# Reading an antibody interface with a Streptomyces peptidoglycan-binding protein

Target, a peptidoglycan-binding protein from Streptomyces (possibly one domain of it): MPAPPENVYVVKPGDYLAVIARRLNVDWQDLAKVNGLRPPYTILPGQELVIPEAANGGREAPPYPGAGAFVIGRTNPAVVTLDEGLIRGGWTRHHDGNGYQKGPRFTEYTRRNVSDFQRSRPELRADPDGYPGPLTWKLLLS

Starting antibody Fv, with heavy and light variable domains: VH: DVQLQESGPSLVKPSQTLSLTCSVTGDSITSEEWSWIRKFPGNRLEYMGYVDESGSTLYNPSLKSRISITRDTSKNQYYLDLNSVTTEDTATYYCANLVDGYWGQGTLVTVSA VL: DIVLTQSPATLSVTPGNSVSLSCRASQSIRSRLHWYQQKSHESPRLLIKAASELVSGIPSRFSGSGSGTDFTLSINSVETEDFGMYFCQQNHSLPFTFGGGTKLEIK

A model of the two together, with the target as the first chain:
């Protein structure tokens, strides 16, 4: 019998619902709803909370293509997908003067726009070098 | 069998524009990213910039006000223009595809009165 | 700009012996480093890409290792055609930058 699914969070001393939701990158009201929590939203250390699936339109990031997909000057179909996420999120200020356009080539502009996204997220800003790893990929394209 | 060949004048006077041509055979310039690099006396290499398959460019900031890289897809050639040269621009100039590591033979350009 | 520092500046070696050349980056470049050989009056020749990937047609006596900031090019059993200059180049971010080179010379 497997351990509880990765969609369960065990409450720690000092936790409260809003902090847990922020840490898990979920809406705190959804977290409360799926766990049957009502005002005052009391939770206790050791309590297991079911982590809701992301409900933001049903979008899931496609599988991470590996770090080898992202080399300045090379083309890869995954870069088109990356650019769609950058454009959707407005991460487009770096370009050649003609606006940022999606394409299969990973460029220095691609790198700088990914870096801007990475700097915007606490989870990513420790190493915002503009190369998407699995977490950047998941967060940008979800 | 990609080959690159630089051509242009070997002597340019200060304040003039240095203009070079790179002729590419064995590949189309519309499918790749094409660069200019120069090597100064004393073996220091400097990346100058590129033009890609869409005509988009990116230049080394140290040259941004002086450099232009253009292309002619019908001739399968791309070009370097470097404005307002000084003797400090004396170098061997290379055209290259740095993604795959193809370089031209290089051409020495001397800037001298 | 990312500074690449190569050492030593010159290596004198008897053919048949092995050598290692160092390249250090001023910040992490992951594995985004190329090694080139340049002989007198020739254009640079790509030997190693992505820190460790041997380029097709390059002899297997060449190998590369390292990631982050410290990189090594190794030549096992140096042959007479190996003498010349060796440069590292980072392709992590523009402008691309090059190391100052290591001259590999006989004796």
């Amino acid at each position: 019998m497997p351990a509880p699914p990765e969609n369960v969070y065990v409450v720690k001393p000092g936790d409260y619902l809003a902090v847990i939701a922020r840490r898990l990158n979920v809406d705190w009201q959804d977290l409360a709803k799926v766990n049957g929590l009502r005002p005052p939203y009391t939770i206790l250390p050791g309590q297991e909370l079911v982590i809701p699936e992301a409900a933001n339109g049903g979008r899931e990031a496609p599988p991470y293509p590996g770090a080898g997909a992202f080399v300045i000057g090379r083309t890869n179909p995954a870069v088109v997908t990356l650019d769609e996420g950058l454009i959707r999120g407005g991460w487009t200020r770096h370009h050649d003067g003609n606006g940022y356009q999606k394409g299969p080539r990973f460029t220095e502009y691609t790198r700088r726009n990914v870096s801007d996204f990475q700097r915007s997220r606490p989870e990513l800003r420790a190493d915002p070098d503009g190369y998407p790893g699995p977490l950047t990929w998941k967060l940008l394209l979800s | 069998d990609v080959q690159l060949q630089e051509s242009g004048p070997s002597l340019v006077k200060p304040s003039q524009t240095l203009s070079l041509t790179c002729s590419v055979t064995g590949d189309s310039i519309t499918s790749e990213e094409w660069s200019w690099i120069r090597k100064f006396p004393g073996n220091r290499l400097e990346y100058m910039g590129y033009v890609d398959e869409s005509g988009s460019t990116l230049y080394n900031p140290s040259l941004k006000s002086r450099i232009s890289i253009t292309r002619d897809t019908s001739k399968n050639q791309y070009y370097l223009d470097l404005n307002s040269v000084t003797t400090e621009d004396t170098a061997t100039y290379y055209c290259a595809n740095l993604v795959d590591g193809y370089w031209g033979q290089g051409t020495l350009v001397t800037v001298s009165a | 700009d990312i500074v690449l520092t190569q050492s030593p500046a010159t290596l004198s070696v008897t053919p048949g012996n092995s050598v290692s050349l160092s390249c250090r980056a001023s910040q992490s470049i992951r594995s985004r480093l190329h090694w080139y050989q340049q002989k007198s009056h020739e254009s640079p020749r790509l030997l190693i890409k992505a820190a460790s990937e041997l380029v097709s047609g390059i002899p297997s006596r060449f190998s590369g290792s390292g990631s982050g900031t410290d990189f090594t090019l190794s030549i096992n059993s140096v042959e007479t055609e190996d003498f010349g200059m060796y440069f590292c180049q980072q392709n992590h971010s523009l402008p691309f930058t090059f190391g100052g080179g290591t001259k590999l010379e006989i004796k």

The structures and binding effects described here are computed and would need confirming by experiment. Antibody residues are labelled heavy or light and numbered sequentially along each chain, without a standard antibody scheme.

The site consists mostly of target loops, carrying I72, G73, R74, D96, R105, D129 and Y131, along with helical residues E108, Y109 and R111. At the start, the heavy chain pairs acidic side chains with target R74 and R105, while the light chain meets target I72, D129 and Y131. Both chains touch the helical part.

## 1. Heavy E32G

Heavy E32, in CDR-H1, only grazes target R105. Does E32G strengthen the antibody's hold on the target?

Prediction: Yes, it strengthens binding, and this mutant becomes the baseline, the design on which further edits are made.

Glycine also just brushes R105, so the contacts do not explain the gain. It may let the loop settle more comfortably.

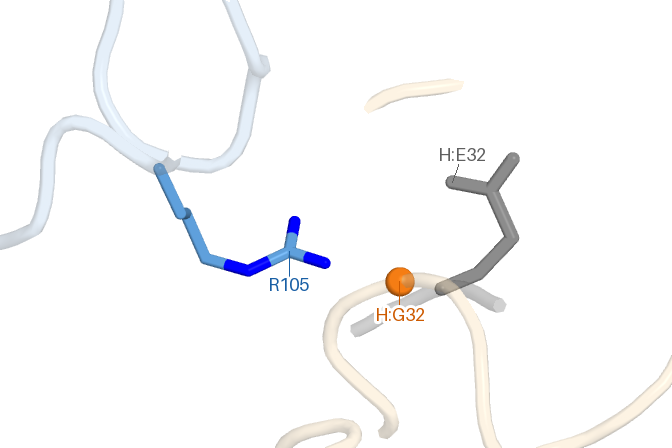
Heavy E32G near target R105, with the old side chain gray, the new residue orange and the target blue. Each close-up shows one of several predicted models, with close polar atoms joined by dashes; the discussion ignores those that don't recur across predictions.

## 2. Heavy V99L

Heavy V99, in CDR-H3, rests against target G73 and R74 and makes a backbone hydrogen bond to R74. Is the V99L mutant worth pursuing for binding?

Prediction: No, it binds far worse than the baseline, so valine stays.

The mutant cannot be placed reliably on the target. Leucine is longer and branches farther from the backbone, and it may not fit so close to the target loop.

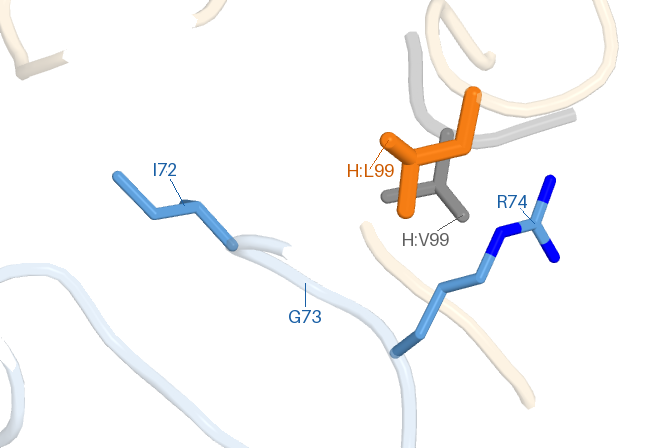
Heavy V99L with target I72, G73 and R74.

## 3. Heavy S31Y

Heavy S31, in CDR-H1, makes only glancing contact with target R105. Which binds more strongly, the S31Y mutant or the baseline?

Prediction: The baseline, by a wide margin. Serine is kept.

No dependable bound arrangement emerges with tyrosine. A position that hardly touches the target may still lack room for an aromatic ring.

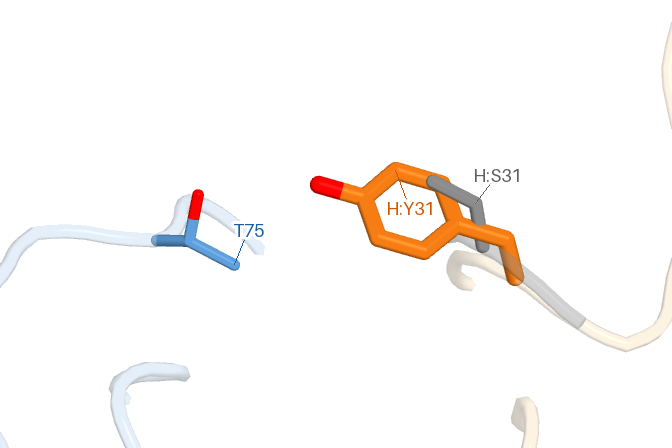
Heavy S31Y with target T75.

## 4. Light F96W

Light F96, in CDR-L3, lies against target I72. Does the F96W mutant hold the target more tightly?

Prediction: Seemingly not; its grip loosens greatly, and the baseline keeps phenylalanine.

Where tryptophan would sit is uncertain. Phenylalanine is already a good nonpolar partner for isoleucine, and the larger indole may crowd this spot.

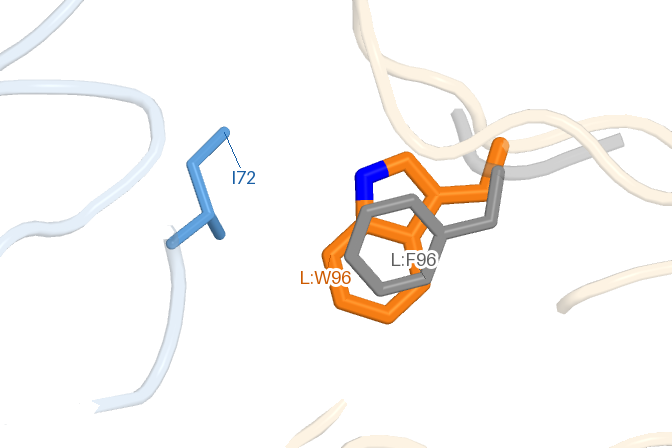
Light F96W with target I72.

## 5. Light R30K

Light R30, in CDR-L1, forms a salt bridge with target D129. If the budget covers only mutants that improve binding, does R30K qualify?

Prediction: It qualifies; binding goes up. Light R30K joins heavy E32G in the baseline.

Lysine keeps the bridge to D129 and also pairs with target D127. Its compact charged tip probably fits between these neighbouring acids better than arginine's broad, flat end does.

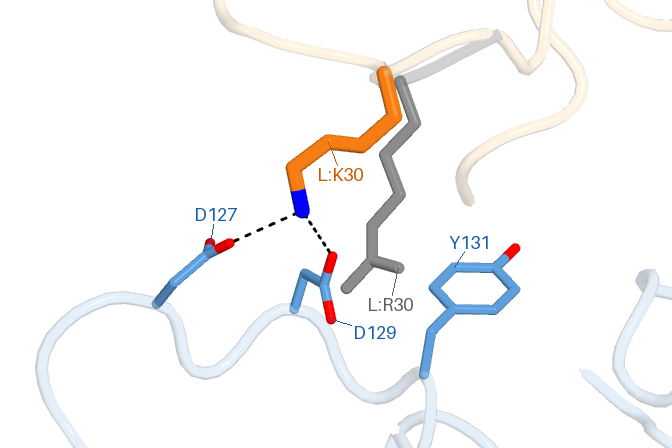
Light R30K with target D127, D129 and Y131.

## 6. Heavy T57I

Heavy T57, in CDR-H2, hydrogen-bonds through its backbone to target Y109. How does T57I look for binding?

Prediction: Poor; binding deteriorates sharply, and the edit is dropped.

Isoleucine retains that bond, and light N91 even gains a backbone hydrogen bond to target Y131, so the contacts leave the loss unexplained. Threonine's hydroxyl may help support the loop.

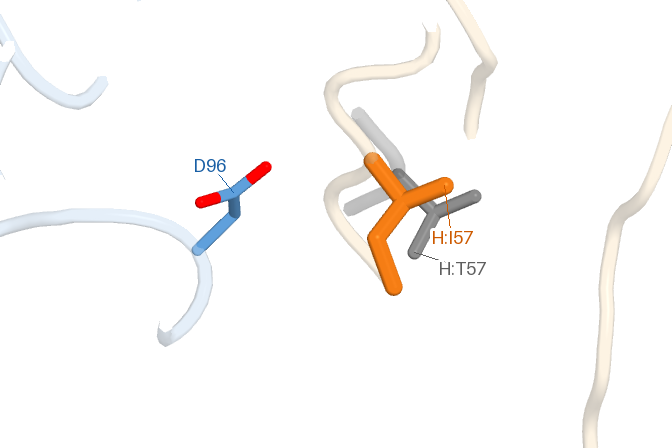
Heavy T57I with target D96.

## 7. Heavy T57S

The baseline still has heavy T57 and its backbone bond to target Y109. Does T57S strengthen the hold on the target?

Prediction: No, binding gets much weaker. Threonine remains.

Serine loses the bond and only skims Y109. It has a hydroxyl without threonine's branch, whereas isoleucine has a branch without the hydroxyl. Together, these mutants suggest that the loop needs both features in a small side chain.

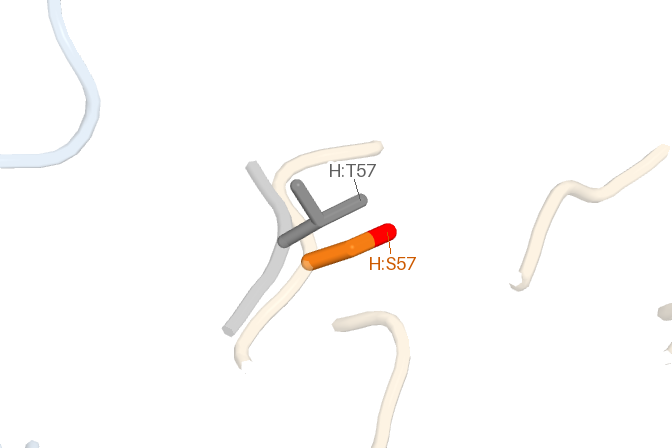
Heavy T57S, with no target residue close enough to be drawn.

## 8. Light R32L

In the current baseline, light R32 of CDR-L1 forms a salt bridge with target D129 and leans on Y131. Is the R32L mutant worth pursuing?

Prediction: No, it binds much worse, and arginine is retained.

The modelled complex is too uncertain to show new contacts. Leucine cannot pair with an acid, and it may also be too short to reach the tyrosine ring.

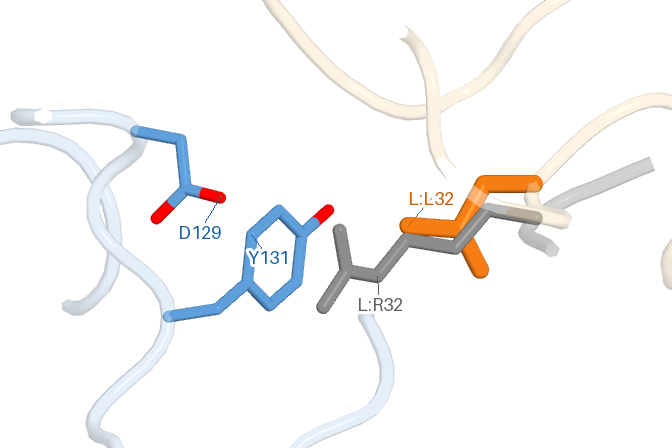
Light R32L with target D129 and Y131.

## 9. Heavy E33I

Heavy E33, in CDR-H1, sits against target G73 and R105. Rank E33I against the baseline: which binds more strongly?

Prediction: The baseline binds far more strongly and stands unchanged.

No trustworthy binding position is found for the mutant. Isoleucine removes a negative charge near R105 and adds a branch beside the backbone. Either could matter, and this mutant alone cannot separate them.

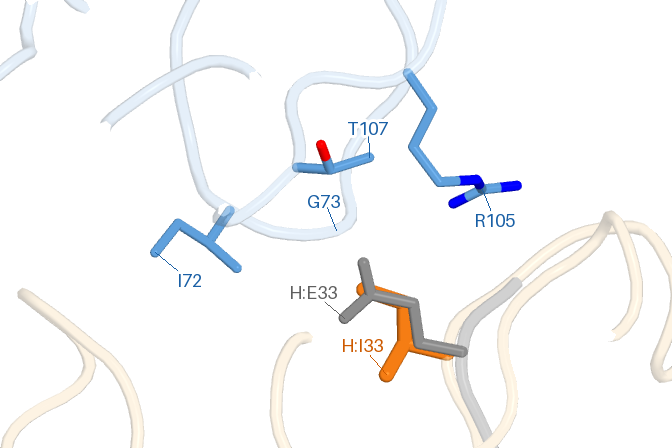
Heavy E33I with target I72, G73, R105 and T107.

## 10. Heavy L58K

Heavy L58, in CDR-H2, nestles against the target's helical E108 and Y109. Does the L58K mutant hold on more tightly?

Prediction: Seemingly not; its grip is far looser, so leucine stays.

Lysine could in principle pair with E108, but no reliable complex supports that idea. Leucine's nonpolar surface probably suits a spot where a partly buried charge would be costly.

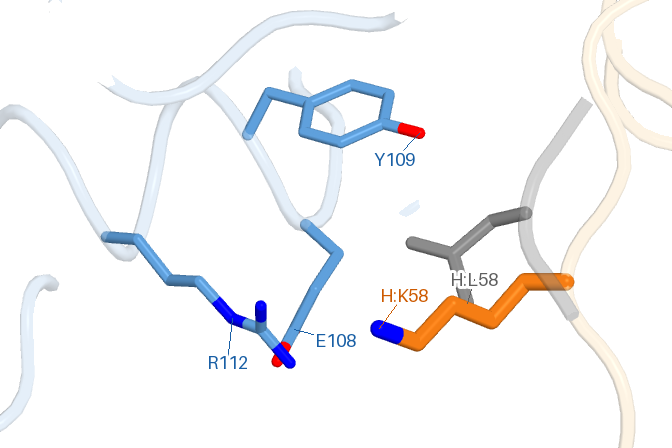
Heavy L58K with target E108, Y109 and R112.

## 11. Light K49W

Light K49, a framework residue, holds its positive charge near the likewise positive target R74. With funds only for improved binders, does K49W qualify?

Prediction: It doesn't; binding falls steeply, and the baseline keeps lysine.

How this mutant would meet the target is unresolved. Tryptophan removes the like charge, but its bulk may cost much more than that relief is worth.

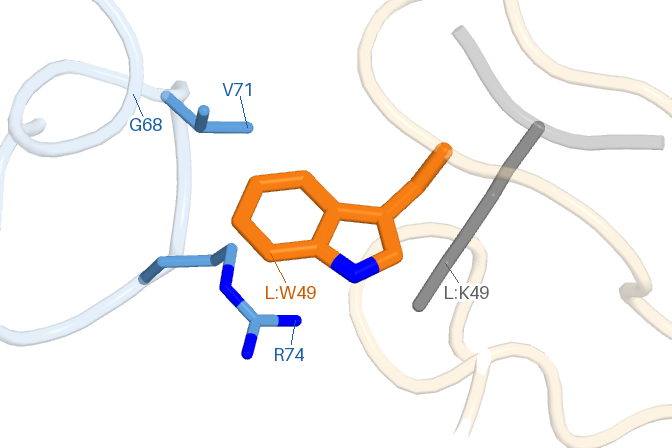
Light K49W with target G68, V71 and R74.

## 12. Light S93T

Light S93, in CDR-L3, tucks against target R111. How does S93T look for binding?

Prediction: Poor; binding deteriorates greatly. The edit is not carried forward.

Threonine makes no lasting contact with the target, and neighbouring light L94 loses its backbone hydrogen bond to target E108. Light N91 gains a backbone hydrogen bond to target Y131 and light H92 now touches target D129, apparently without making up the loss. The added methyl group may shift the loop away from the helix.

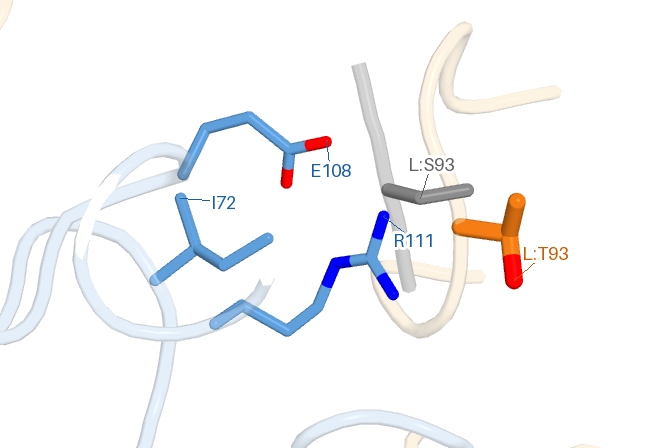
Light S93T with target I72, E108 and R111.

## 13. Heavy E53D

Heavy E53, in CDR-H2, lies along target R105 and forms a salt bridge with it. Does E53D strengthen the antibody's hold?

Prediction: Yes, it strengthens binding. The baseline now carries heavy E32G, heavy E53D and light R30K.

Aspartate keeps the salt bridge while giving up the packing. The shorter side chain may hold the charge at a better distance, or lose less freedom of movement on binding.

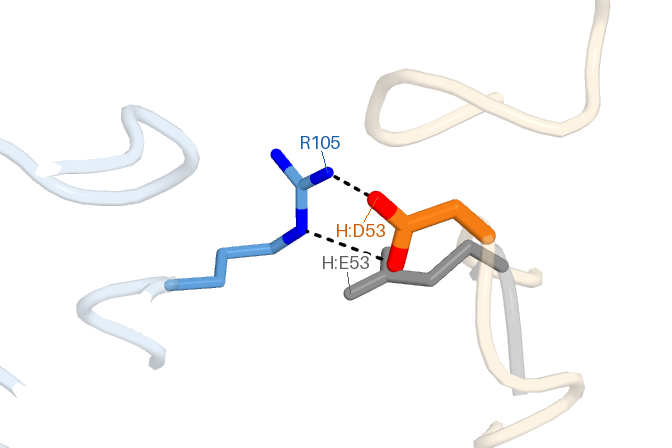
Heavy E53D with target R105.

## 14. Heavy E33M, light S31N and light L94M

In this baseline, heavy E33 only brushes target I72, G73 and R105. Light S31, in CDR-L1, has no consistent target contact. Light L94, in CDR-L3, rests on target E108 and hydrogen-bonds to it through the backbone. Is a mutant combining heavy E33M, light S31N and light L94M worth pursuing?

Prediction: Yes, it binds better, and all three edits enter the baseline.

Heavy M33 settles against G73, light N31 still has no regular partner on the target, and light M94 preserves leucine's contacts with E108. Flexible, unbranched methionine may adapt well to these surfaces, but no single edit can be credited. Since heavy position 33 does without a charge here, the earlier loss with isoleucine may owe more to shape, although the surrounding sequence also differs.

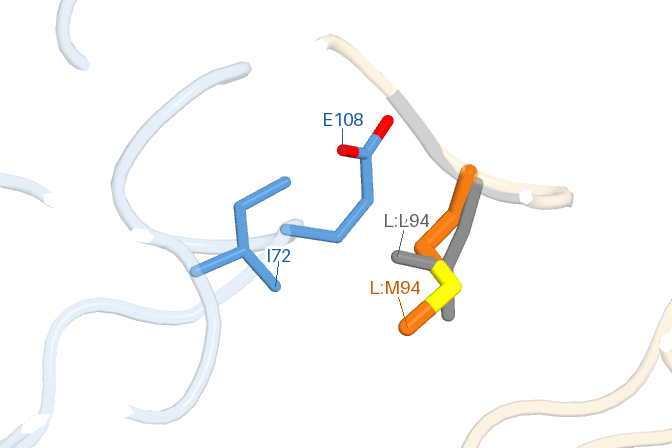
Light L94M with target I72 and E108.

## 15. Heavy S56F, heavy L58F and light R32G

Heavy S56, in CDR-H2, hydrogen-bonds to target D96. Heavy L58 lies against target E108 and Y109, and light R32 against target Y131. Which binds more strongly, the baseline or a mutant with heavy S56F, heavy L58F and light R32G?

Prediction: The baseline, by far. None of these edits is kept.

Heavy F56 trades the hydrogen bond for contact with target G99 and Q101, while heavy F58 only grazes target E108, Y109 and R112. Light G32 has no stable contact, and light S93 loses touch with target R111. The new aromatic packing probably cannot offset losses across both chains, though each edit's share is unknown.

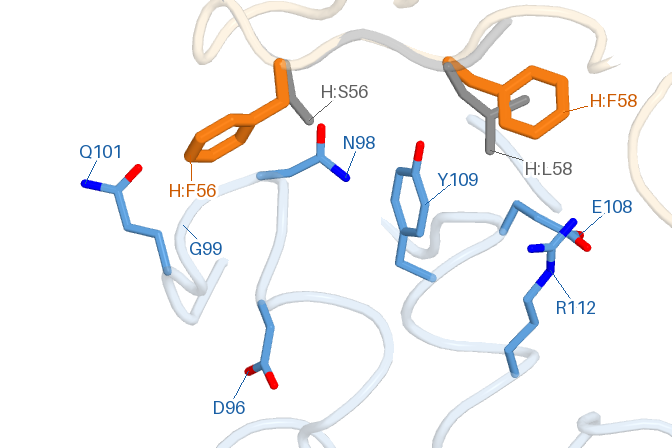
Heavy S56F and L58F with target D96, N98, G99, Q101, E108, Y109 and R112.

## The resulting design

The best design overall is mutant 14, which is predicted to bind far better than the starting antibody and has a confidently modelled interface. It carries heavy E32G, E33M and E53D with light R30K, S31N and L94M.

Its sequence: VH: DVQLQESGPSLVKPSQTLSLTCSVTGDSITSGMWSWIRKFPGNRLEYMGYVDDSGSTLYNPSLKSRISITRDTSKNQYYLDLNSVTTEDTATYYCANLVDGYWGQGTLVTVSA VL: DIVLTQSPATLSVTPGNSVSLSCRASQSIKNRLHWYQQKSHESPRLLIKAASELVSGIPSRFSGSGSGTDFTLSINSVETEDFGMYFCQQNHSMPFTFGGGTKLEIK

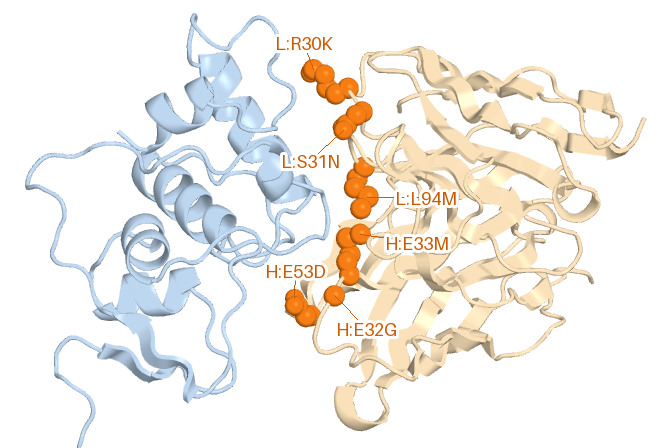
The whole final complex, with the target pale blue, the antibody pale orange and the side chains that differ from the start as orange spheres.

## What this target wants from a binder

The predictions favor well-fitted charges against the target's loops: aspartate at heavy 53 for target R105, and lysine at light 30 for target D127 and D129. They also favor glycine at heavy 32, though it hardly touches the target.

For packing, they favor keeping heavy V99 on target G73 and R74, heavy L58 on target E108 and Y109, light F96 on target I72, and the long light R32 on target Y131. Light H92 also contacts Y131, but no mutant tests it. Methionines at heavy 33 and light 94 are supported only as a set with light N31.

Small hydroxyl-bearing residues complete the modelled interface: heavy T57 by target Y109, light S93 by target R111 and, on less direct evidence, heavy S56 by target D96. The backbone bond from light 94 to target E108 also appears worth preserving.

The predictions disfavor tyrosine at heavy 31, tryptophan at light 49 or 96, isoleucine at heavy 33, lysine at heavy 58 and leucine at light 32. Even conservative edits at heavy 57, heavy 99 and light 93 bring large computed losses, so exact size and branching appear to matter as much as chemical class.